Side-chain requirements of a minibinder against ribosome maturation factor RimM

A protein surface that mixes charged, polar and hydrophobic groups poses a problem of compensation: a binder must shield the nonpolar atoms from water while replacing the hydrogen bonds of any polar group it buries. Here that surface belongs to ribosome maturation factor RimM from Bacillota, and the binder is a 72-residue minibinder. All structures and effects on binding are computational predictions, not measurements.

Target sequence: MRPDFITVGEIVAPHGYRGALKVLPLTDFPERFLGMKEAMVLLKGRRTTYTVKRARLHGKFVLLELVGVERMEEAEALRGGLVQVPREEVYPLPPGHYYIFDLIGMEVFTEEGAFLGKIEAVLSTRANDVFSVRSPEGKEILIPALKTVVCSVDVPGRKMTVKLPEGLL

Starting binder sequence: MKIFVSVNKDGNIVVDVYDDDGNQVLYITLKGILPLVRRVREVASEDFYRVEFYDKDDEFLVRVTNGTMKLQ

Predicted complex (target, then binder):
């Protein structure tokens, strides 16, 4: 379940005529790119490592310049490539932020200690994120990913505690 | 390849896949989101996936990915 390489962005277009890449961040922390020394690009089943010359923020995108990608046609050849890092180099997240791969399989309990099941997916909706939890009986329980509902998240302990609005007696 | 996902009147997920020539290559019905998530994980690379679900009117419903999230 936990991959060896973590995707942090997608190359969506060339930028300019000198080989810069427009990268859509797939993380809430695009500033992580500003200190990046090497970028791995997965494209058409091949992972290639590039030295990063420069990275800078540009609106909702990151502009990435790679050694050896100096012309627009070379940048165009990387369109659709996934920018990745090894799992060991995963960027630390502020409190309240989580990698989804850390949440999958986590056991979910009520504040009273009742086991609800395990997280099988995190669903992004227009309103808020939702944890899809599979009960031992196989039922799907949808838990809003809100601070008013989620009391604690213990990633090392693989345990989440939630407050059930309708589960109090 | 084009993947269309909808919800039928019974609340089941309908997945409909067409190749680049417009031929239907897959039509299945699932009893909820979890079977679809498991199917995506079976066919996706271990590195990344992003699956978006839309209704029959092309309105966005939900996205499943292996990225990050924030408690709100």
């Amino acid at each position: 379940m936990r991959p060896d390489f973590i995707t942090v962005g997608e190359i969506v277009a060339p930028h300019g005529y000198r080989g810069a890449l427009k990268v859509l961040p797939l993380t809430d922390f695009p500033e992580r790119f500003l200190g990046m020394k090497e970028a791995m690009v997965l494209l058409k089943g091949r992972r290639t490592t590039y030295t990063v010359k420069r990275a800078r923020l540009h609106g909702k995108f990151v502009l990435l310049e790679l050694v050896g990608v100096e012309r627009m046609e070379e940048a165009e050849a990387l369109r659709g490539g996934l920018v990745q890092v090894p799992r060991e180099e995963v960027y630390p997240l502020p409190p309240g932020h989580y990698y989804i791969f850390d949440l999958i399989g986590m056991e979910v309990f009520t504040e009273e200690g009742a086991f609800l099941g395990k997280i099988e997916a995190v669903l992004s909706t227009r309103a808020n994120d939702v944890f899809s939890v599979r009960s031992p009986e196989g039922k799907e329980i949808l838990i809003p990913a809100l601070k008013t509902v989620v009391c604690s998240v213990d990633v090392p302990g693989r345990k989440m505690t939630v407050k059930l609005p309708e589960g109090l007696l | 390849m084009k993947i269309f996902v909808s919800v039928n009147k019974d609340g089941n997920i309908v997945v409909d896949v067409y190749d680049d020539d417009g031929n239907q290559v897959l039509y299945i019905t699932l009893k909820g989101i979890l079977p679809l998530v498991r199917r995506v994980r079976e066919v996706a690379s271990e590195d990344f996936y992003r699956v978006e679900f839309y209704d029959k009117d092309d309105e966005f419903l939900v996205r499943v990915t292996n990225g990050t999230m924030k408690l709100q």

Each step applies one or more edits to the current lead, the best binder so far. Initially this is the starting design, which cannot be placed reliably on RimM.

Step 1, L34M/Q72S, leaves computed binding about the same. In the binder's loops, a branched hydrophobic side chain becomes a flexible thioether and an amide becomes a small hydroxyl. Neither version has a dependable position on the target, so no contacts can be compared, and the edits are not retained.

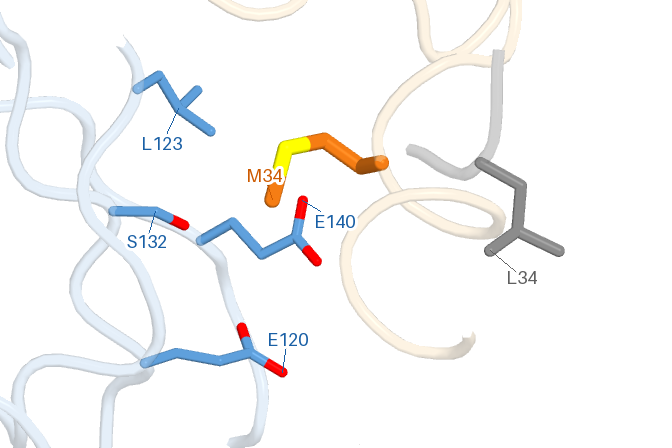
Binder edit L34M with the old binder laid onto the new pose, showing the old side chain in gray, the new one in orange and target Glu120, Leu123, Ser132 and Glu140 in blue. In every panel, a dashed line is a polar contact in that particular model; the discussion ignores those that don't recur across predictions.

In step 2, E59I/M69Q, computed binding goes down. A binder loop loses a negative charge, and the hydrophobic Met69 of strand 7 becomes polar. The placement remains uncertain, so contacts cannot explain the decline, and the starting design stays.

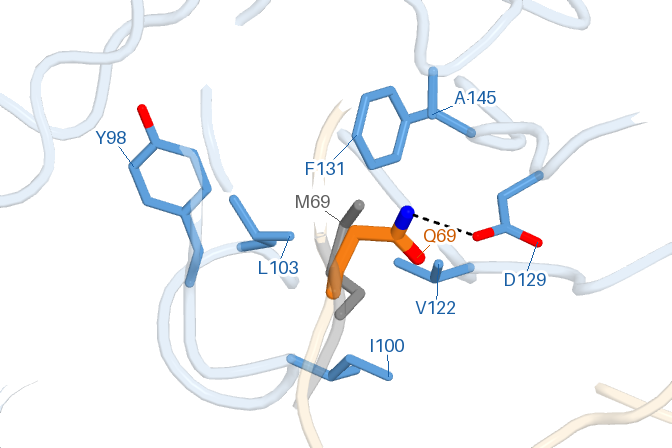
Binder edit M69Q, shown with target Tyr98, Ile100, Leu103, Val122 and Phe131.

Step 3, D47M/F60I/M69K, is inferior by the score. Two binder loops exchange an acid and an aromatic ring for aliphatic side chains, while position 69 becomes positively charged. No reliable complex emerges, and the loss cannot be assigned to any one edit.

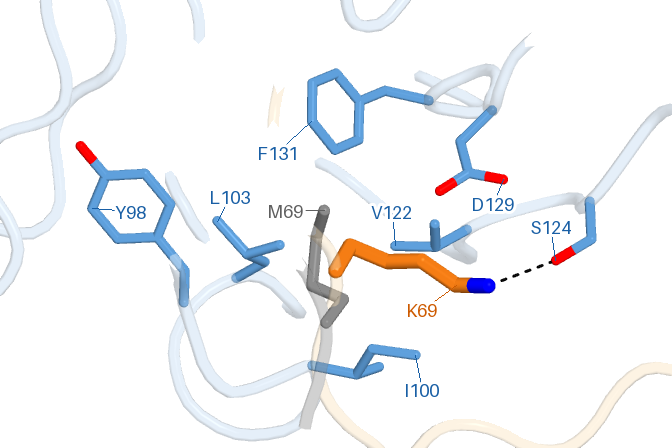
Binder edit M69K, shown with target Tyr98, Ile100, Val122, Asp129 and Phe131.

With T65G/M69F/K70P in step 4, the modelled interface deteriorates. Glycine in binder strand 6 adds flexibility, and proline in strand 7 removes a backbone hydrogen-bond donor next to the new aromatic ring. Both often destabilize strands, but with the pose still unresolved, this is only a possible cause.

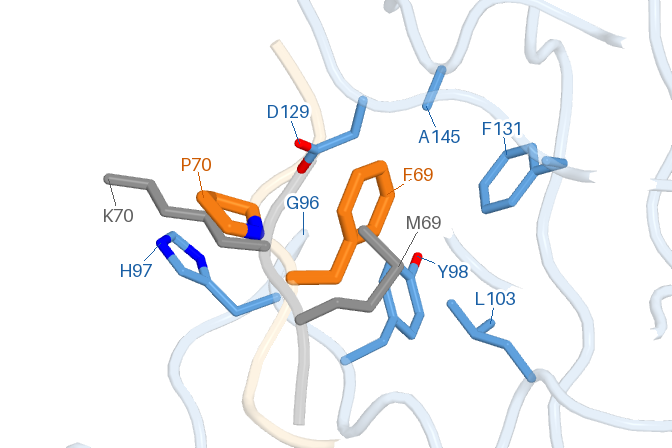
Binder edits M69F/K70P, shown with target Gly96, His97, Tyr98 and Phe131.

Step 5, E46D, is roughly level with the current lead by the score. The edit shortens an acidic loop side chain by one methylene and preserves its charge. The binder still has no settled placement, and the starting design remains the current lead.

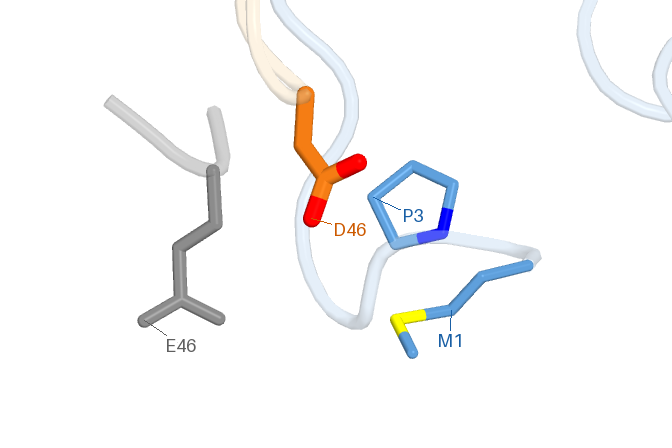
Binder edit E46D, shown with target Met1 and Pro3.

In step 6, E42K, computed binding goes up sharply. The binder now adopts a credible pose, yet its new Lys42, in strand 4, makes no persistent contact with RimM, so direct contacts do not explain the gain. The charge reversal may ease the approach to a surface bearing several acidic groups, or it may favor a suitable binder conformation. This variant becomes the current lead.

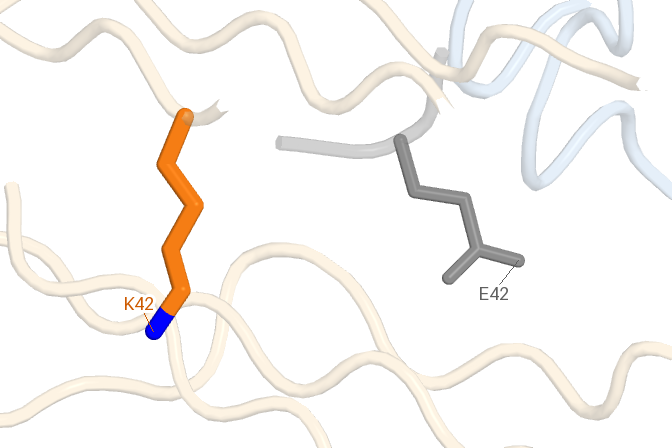
Binder edit E42K with the old binder laid onto the new pose and no target residue near enough to be drawn.

Step 7, Y27I/N66L/L71D, is far inferior by the score, and the defined pose is lost. In the current lead, binder Tyr27 and Asn66 only graze the target. Binder Leu71, by contrast, rests against target Tyr98, Phe131, Ala145 and Val150 and shares a main-chain hydrogen bond with target Gly96. Forcing a carboxylate into these nonpolar surroundings is the likeliest cause, although that edit is not tested alone.

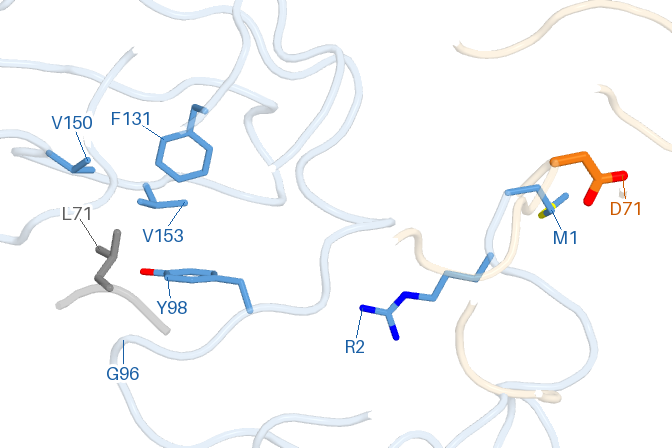
Binder edit L71D with the variant laid onto the earlier design's pose, shown with target Gly96, Tyr98, Phe131 and Val150.

After V43I/L61M in step 8, the modelled interface deteriorates severely. Binder Val43 in strand 4 originally lies against target Leu82, while binder Leu61 in strand 6 only brushes target Ser124, Thr125 and Arg126. Both edits preserve hydrophobic character, yet the variant has no reliable placement. Position 43 may lack room for an extra carbon, but the contacts do not account for so large a loss.

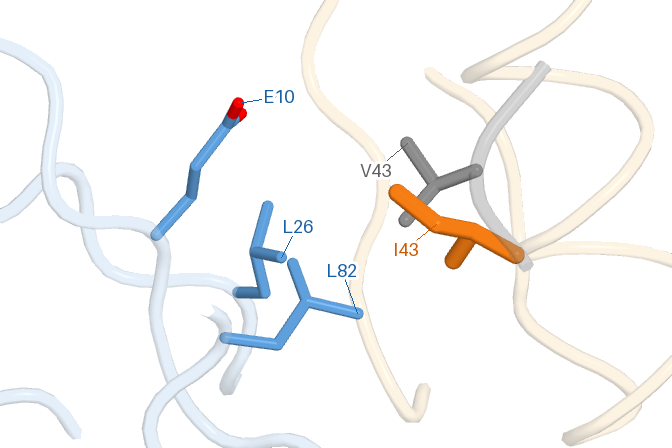
Binder edit V43I, shown with target Glu10, Leu26 and Leu82.

Step 9 introduces D47Y/V62Y/T65V, and computed binding goes down steeply. In the current lead, binder Asp47 sits in a loop against target Pro3 and hydrogen-bonds to the backbone of target Asp4 and Phe5. Binder Val62 and Thr65 in strand 6 make only marginal contact. The variant's pose is indeterminate, perhaps because those bonds are lost or the tyrosines are too bulky. The current lead still carries E42K alone.

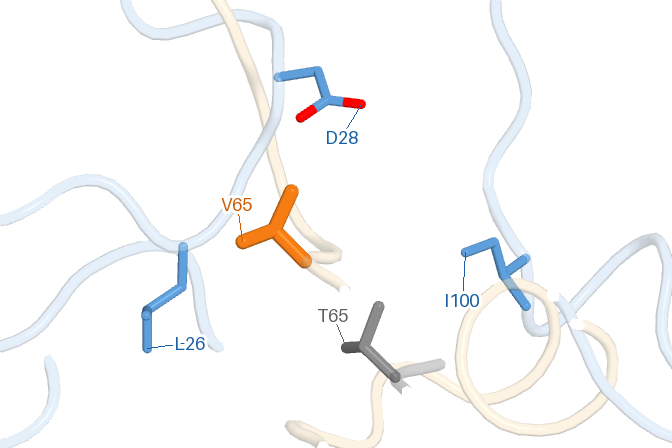
Binder edit T65V with the variant laid onto the earlier design's pose, shown with target Leu26, Asp28 and Ile100.

With T29I/T68D in step 10, the modelled interface improves greatly. Binder position 29, in strand 3, has no lasting target contact before or after. In strand 7, binder Asp68 keeps the threonine's hydrogen bonds to target Thr27 and the Asp28 backbone, still touches target Tyr99, and now also packs against Thr27. Elsewhere, binder Arg50 gains a hydrogen bond to the backbone of target Leu26, and the backbone of binder Lys70 gains one to target Asp28.

A carboxylate is a strong hydrogen-bond acceptor, which may suit this target loop enough to offset repulsion from the nearby Asp28 side chain. Isoleucine might also stabilize the binder's own sheet, so the credit cannot be divided. Both edits are carried forward.

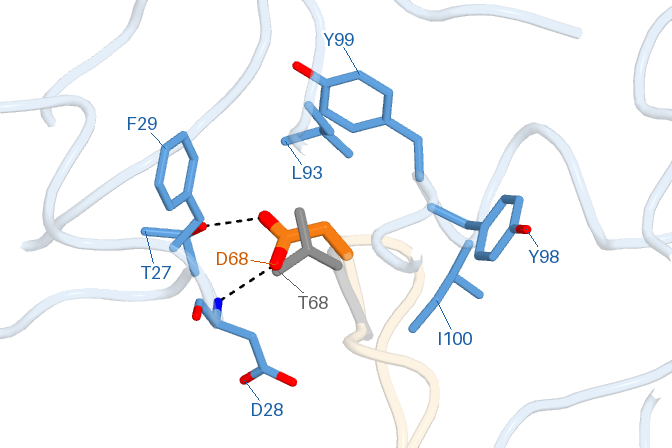
Binder edit T68D, shown with target Thr27, Asp28, Phe29 and Tyr99.

Step 11, V43Q/D68R, is markedly inferior by the score. Binder Gln43 gives up the valine's contact with target Leu82. Binder Arg68 forms a salt bridge with target Asp28 and lies against target Phe29, Leu93 and Tyr99, but forfeits the aspartate's hydrogen bonds. Binder Arg41, Phe48 and Arg50 also lose interactions with target Glu10, Thr7 and Leu26, respectively. The new charge pair apparently cannot compensate for this wider disruption, which either edit could cause.

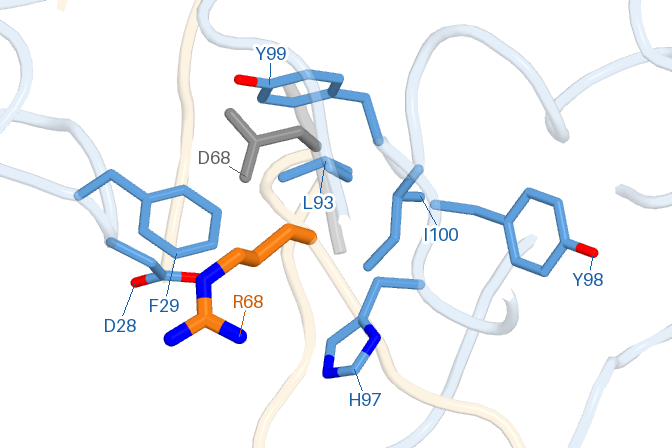
Binder edit D68R, shown with target Asp28, Phe29, Leu93 and Tyr99.

In step 12, K2E/R41Y/A44S, computed binding goes up. Binder position 2 has no stable target contact, and position 44 only skims target Leu82 as either residue. At position 41 in strand 4, tyrosine replaces the arginine's salt bridge to target Glu10 with a hydrogen bond and adds packing against target Leu24 and Leu26. Binder Val43 now reaches Leu26 as well. A ring tipped with a hydroxyl plausibly serves both the leucines and the acid, though its effect is not isolated. All three edits enter the current lead.

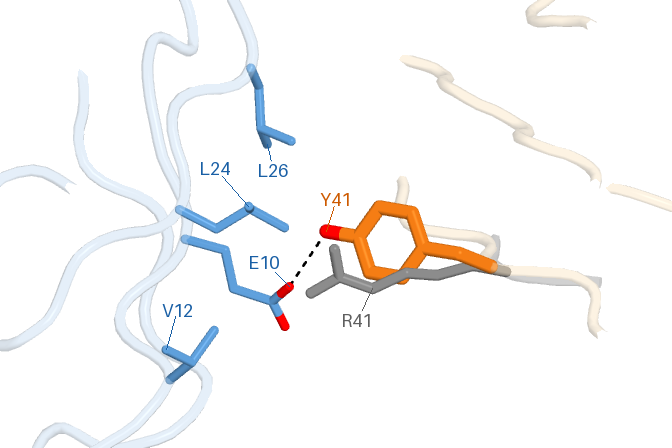
Binder edit R41Y, shown with target Glu10, Val12, Leu24 and Leu26.

Step 13 applies D68M, and the modelled interface deteriorates. Methionine removes the like-charge pairing and contacts target Asp28, Phe29 and Tyr99, but the hydrogen bonds to target Thr27 and the Asp28 backbone disappear. Binder Met69 gains packing against target Tyr98, whereas binder Val43 and Leu71 part from target Leu26 and Leu146, respectively. This single edit suggests that polar anchoring at position 68 is worth more than nonpolar contact or relief of repulsion. Aspartate stays.

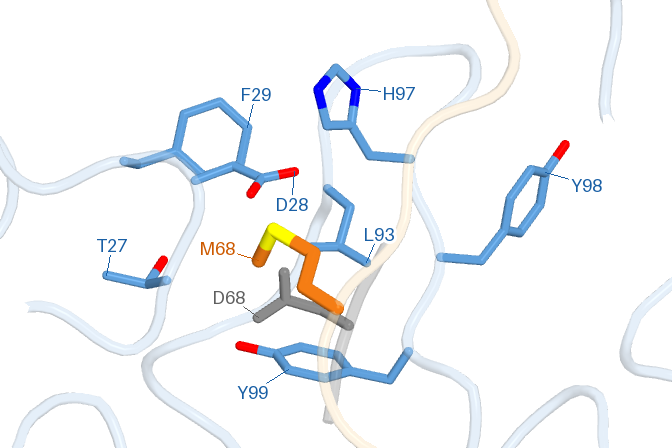
Binder edit D68M, shown with target Thr27, Asp28, Phe29 and Tyr99.

After F60L in step 14, computed binding is essentially unchanged. The smaller side chain in this binder loop loses the ring's packing against target Ser124 and Thr125, while its backbone still hydrogen-bonds to target Arg126. That packing therefore seems to contribute little. The current lead keeps Phe60.

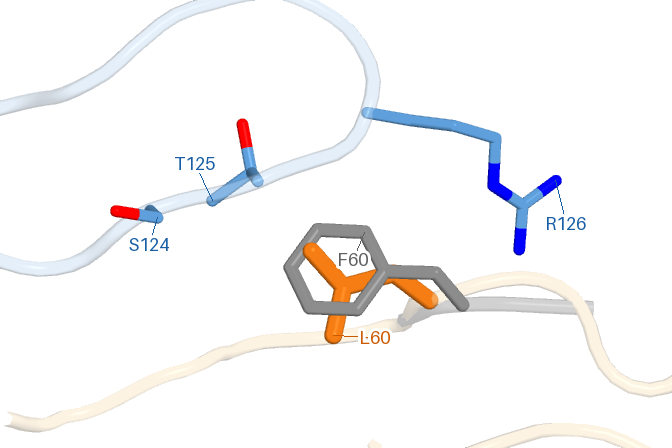
Binder edit F60L, shown with target Ser124, Thr125 and Arg126.

The variant of step 15, Y27W/I28R/D47S, is inferior by the score. In strand 3, binder Arg28 turns the isoleucine's glancing contacts into packing against target Leu123, a hydrogen bond to Ser132 and a salt bridge with Glu140. Binder Trp27 loses a faint contact with target Glu120, and binder Ser47 remains against target Pro3. Meanwhile, binder Leu30 and Leu71 separate from target Leu123 and Leu146, respectively. The new polar interactions may not repay the cost of desolvation and lost leucine packing, and the edits are dropped.

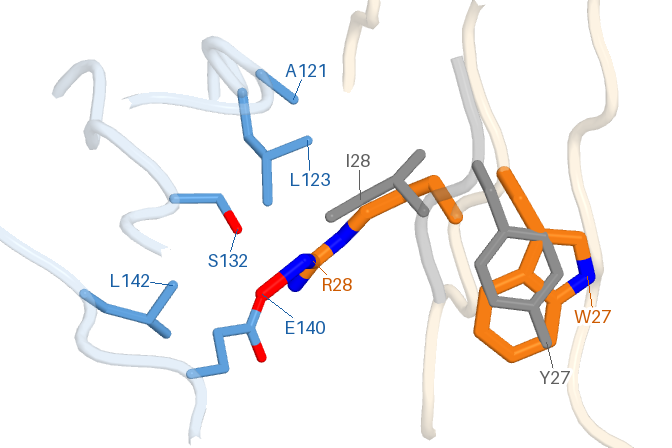
Binder edits Y27W/I28R, shown with target Leu123, Ser132 and Glu140.

In step 16, Y41R/D68L, computed binding goes down. Binder Arg41 recovers its salt bridge with target Glu10 but lacks the tyrosine's contacts with target Leu24 and Leu26. Binder Leu68 meets target Phe29, Leu93 and Tyr99 without the aspartate's hydrogen bonds. Target Leu26 also loses packing from binder Val43 and a hydrogen bond from binder Arg50, and binder Leu71 leaves target Leu146. The result is consistent with steps 12 and 13, although it does not separate the two edits.

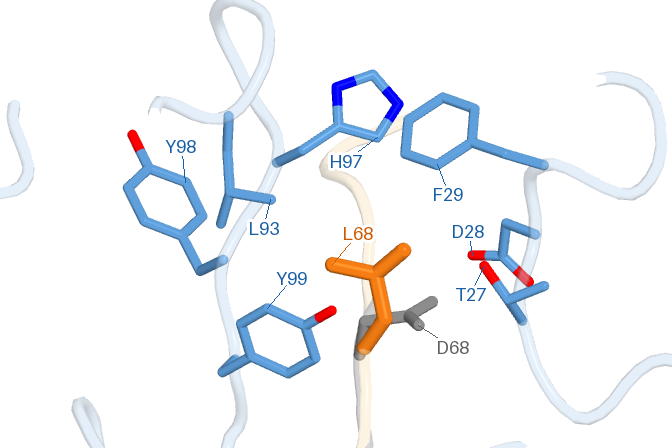
Binder edit D68L, shown with target Thr27, Phe29, Leu93 and Tyr99.

With L61W/V62T/R63N in step 17, the modelled interface deteriorates greatly. Along strand 6, binder Trp61 gains packing and a main-chain hydrogen bond with target Arg126, while position 62 remains peripheral. Binder Asn63 keeps the arginine's packing and backbone pairing with target Ser124 and adds a hydrogen bond to it, and binder Ile28 settles against target Leu123. However, binder Phe60 leaves target Ser124 and Thr125, and binder Arg50 loses its bond to target Leu26. Since Phe60 packing appears dispensable in step 14, the contacts explain the size of the decline poorly. The edits are not retained.

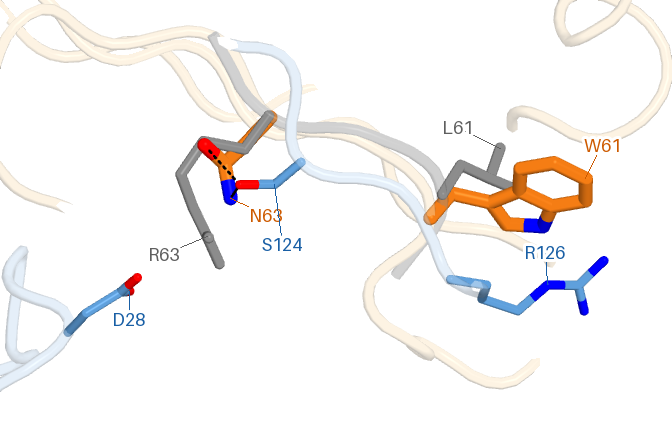
Binder edits L61W/R63N, shown with target Asp28, Ser124 and Arg126.

The best design overall is that of step 12, which carries K2E/T29I/R41Y/E42K/A44S/T68D. It is far superior to the starting design by the score, and its interface is predicted with confidence.

Final binder sequence: MEIFVSVNKDGNIVVDVYDDDGNQVLYIILKGILPLVRRVYKVSSEDFYRVEFYDKDDEFLVRVTNGDMKLQ

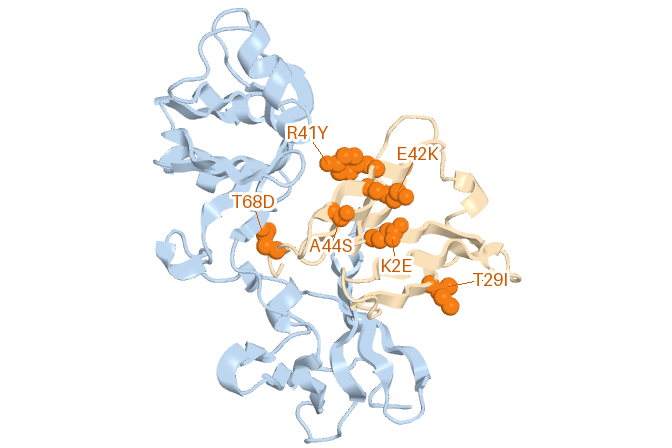
The whole final complex, with the target in pale blue, the binder in pale orange and the side chains that differ from the start as orange spheres.

The predictions favor a binder that combines backbone pairing with hydrophobic anchors. Binder Arg63, Gly67, Met69, Leu71 and Gln72 form main-chain hydrogen bonds with target Ser124, Ile100, Tyr98, Gly96 and Ala145, respectively. Binder Met69 lies among target Ile100, Leu103, Val122 and Phe131, and binder Leu71 occupies the adjoining patch around target Tyr98, Leu146 and Val150. Both positions appear to need aliphatic side chains, although their replacements are tested only alongside other edits. At binder position 68, the favored residue is a short hydrogen-bond acceptor, aspartate, directed at target Thr27 and the Asp28 backbone.

Around target Leu24, Leu26 and Leu82, the predictions favor tyrosine at binder position 41, where it also reaches target Glu10, and a compact valine at 43, supported by binder Phe48 and Arg50. Lysine is strongly preferred to glutamate at binder position 42 despite having no persistent contact, while position 60 accepts either phenylalanine or leucine. The predictions argue against charged or polar residues at 69 and 71, larger residues at 43, and long or hydrophobic residues at 68. They also disfavor gaining a salt bridge at the expense of established packing and hydrogen bonds.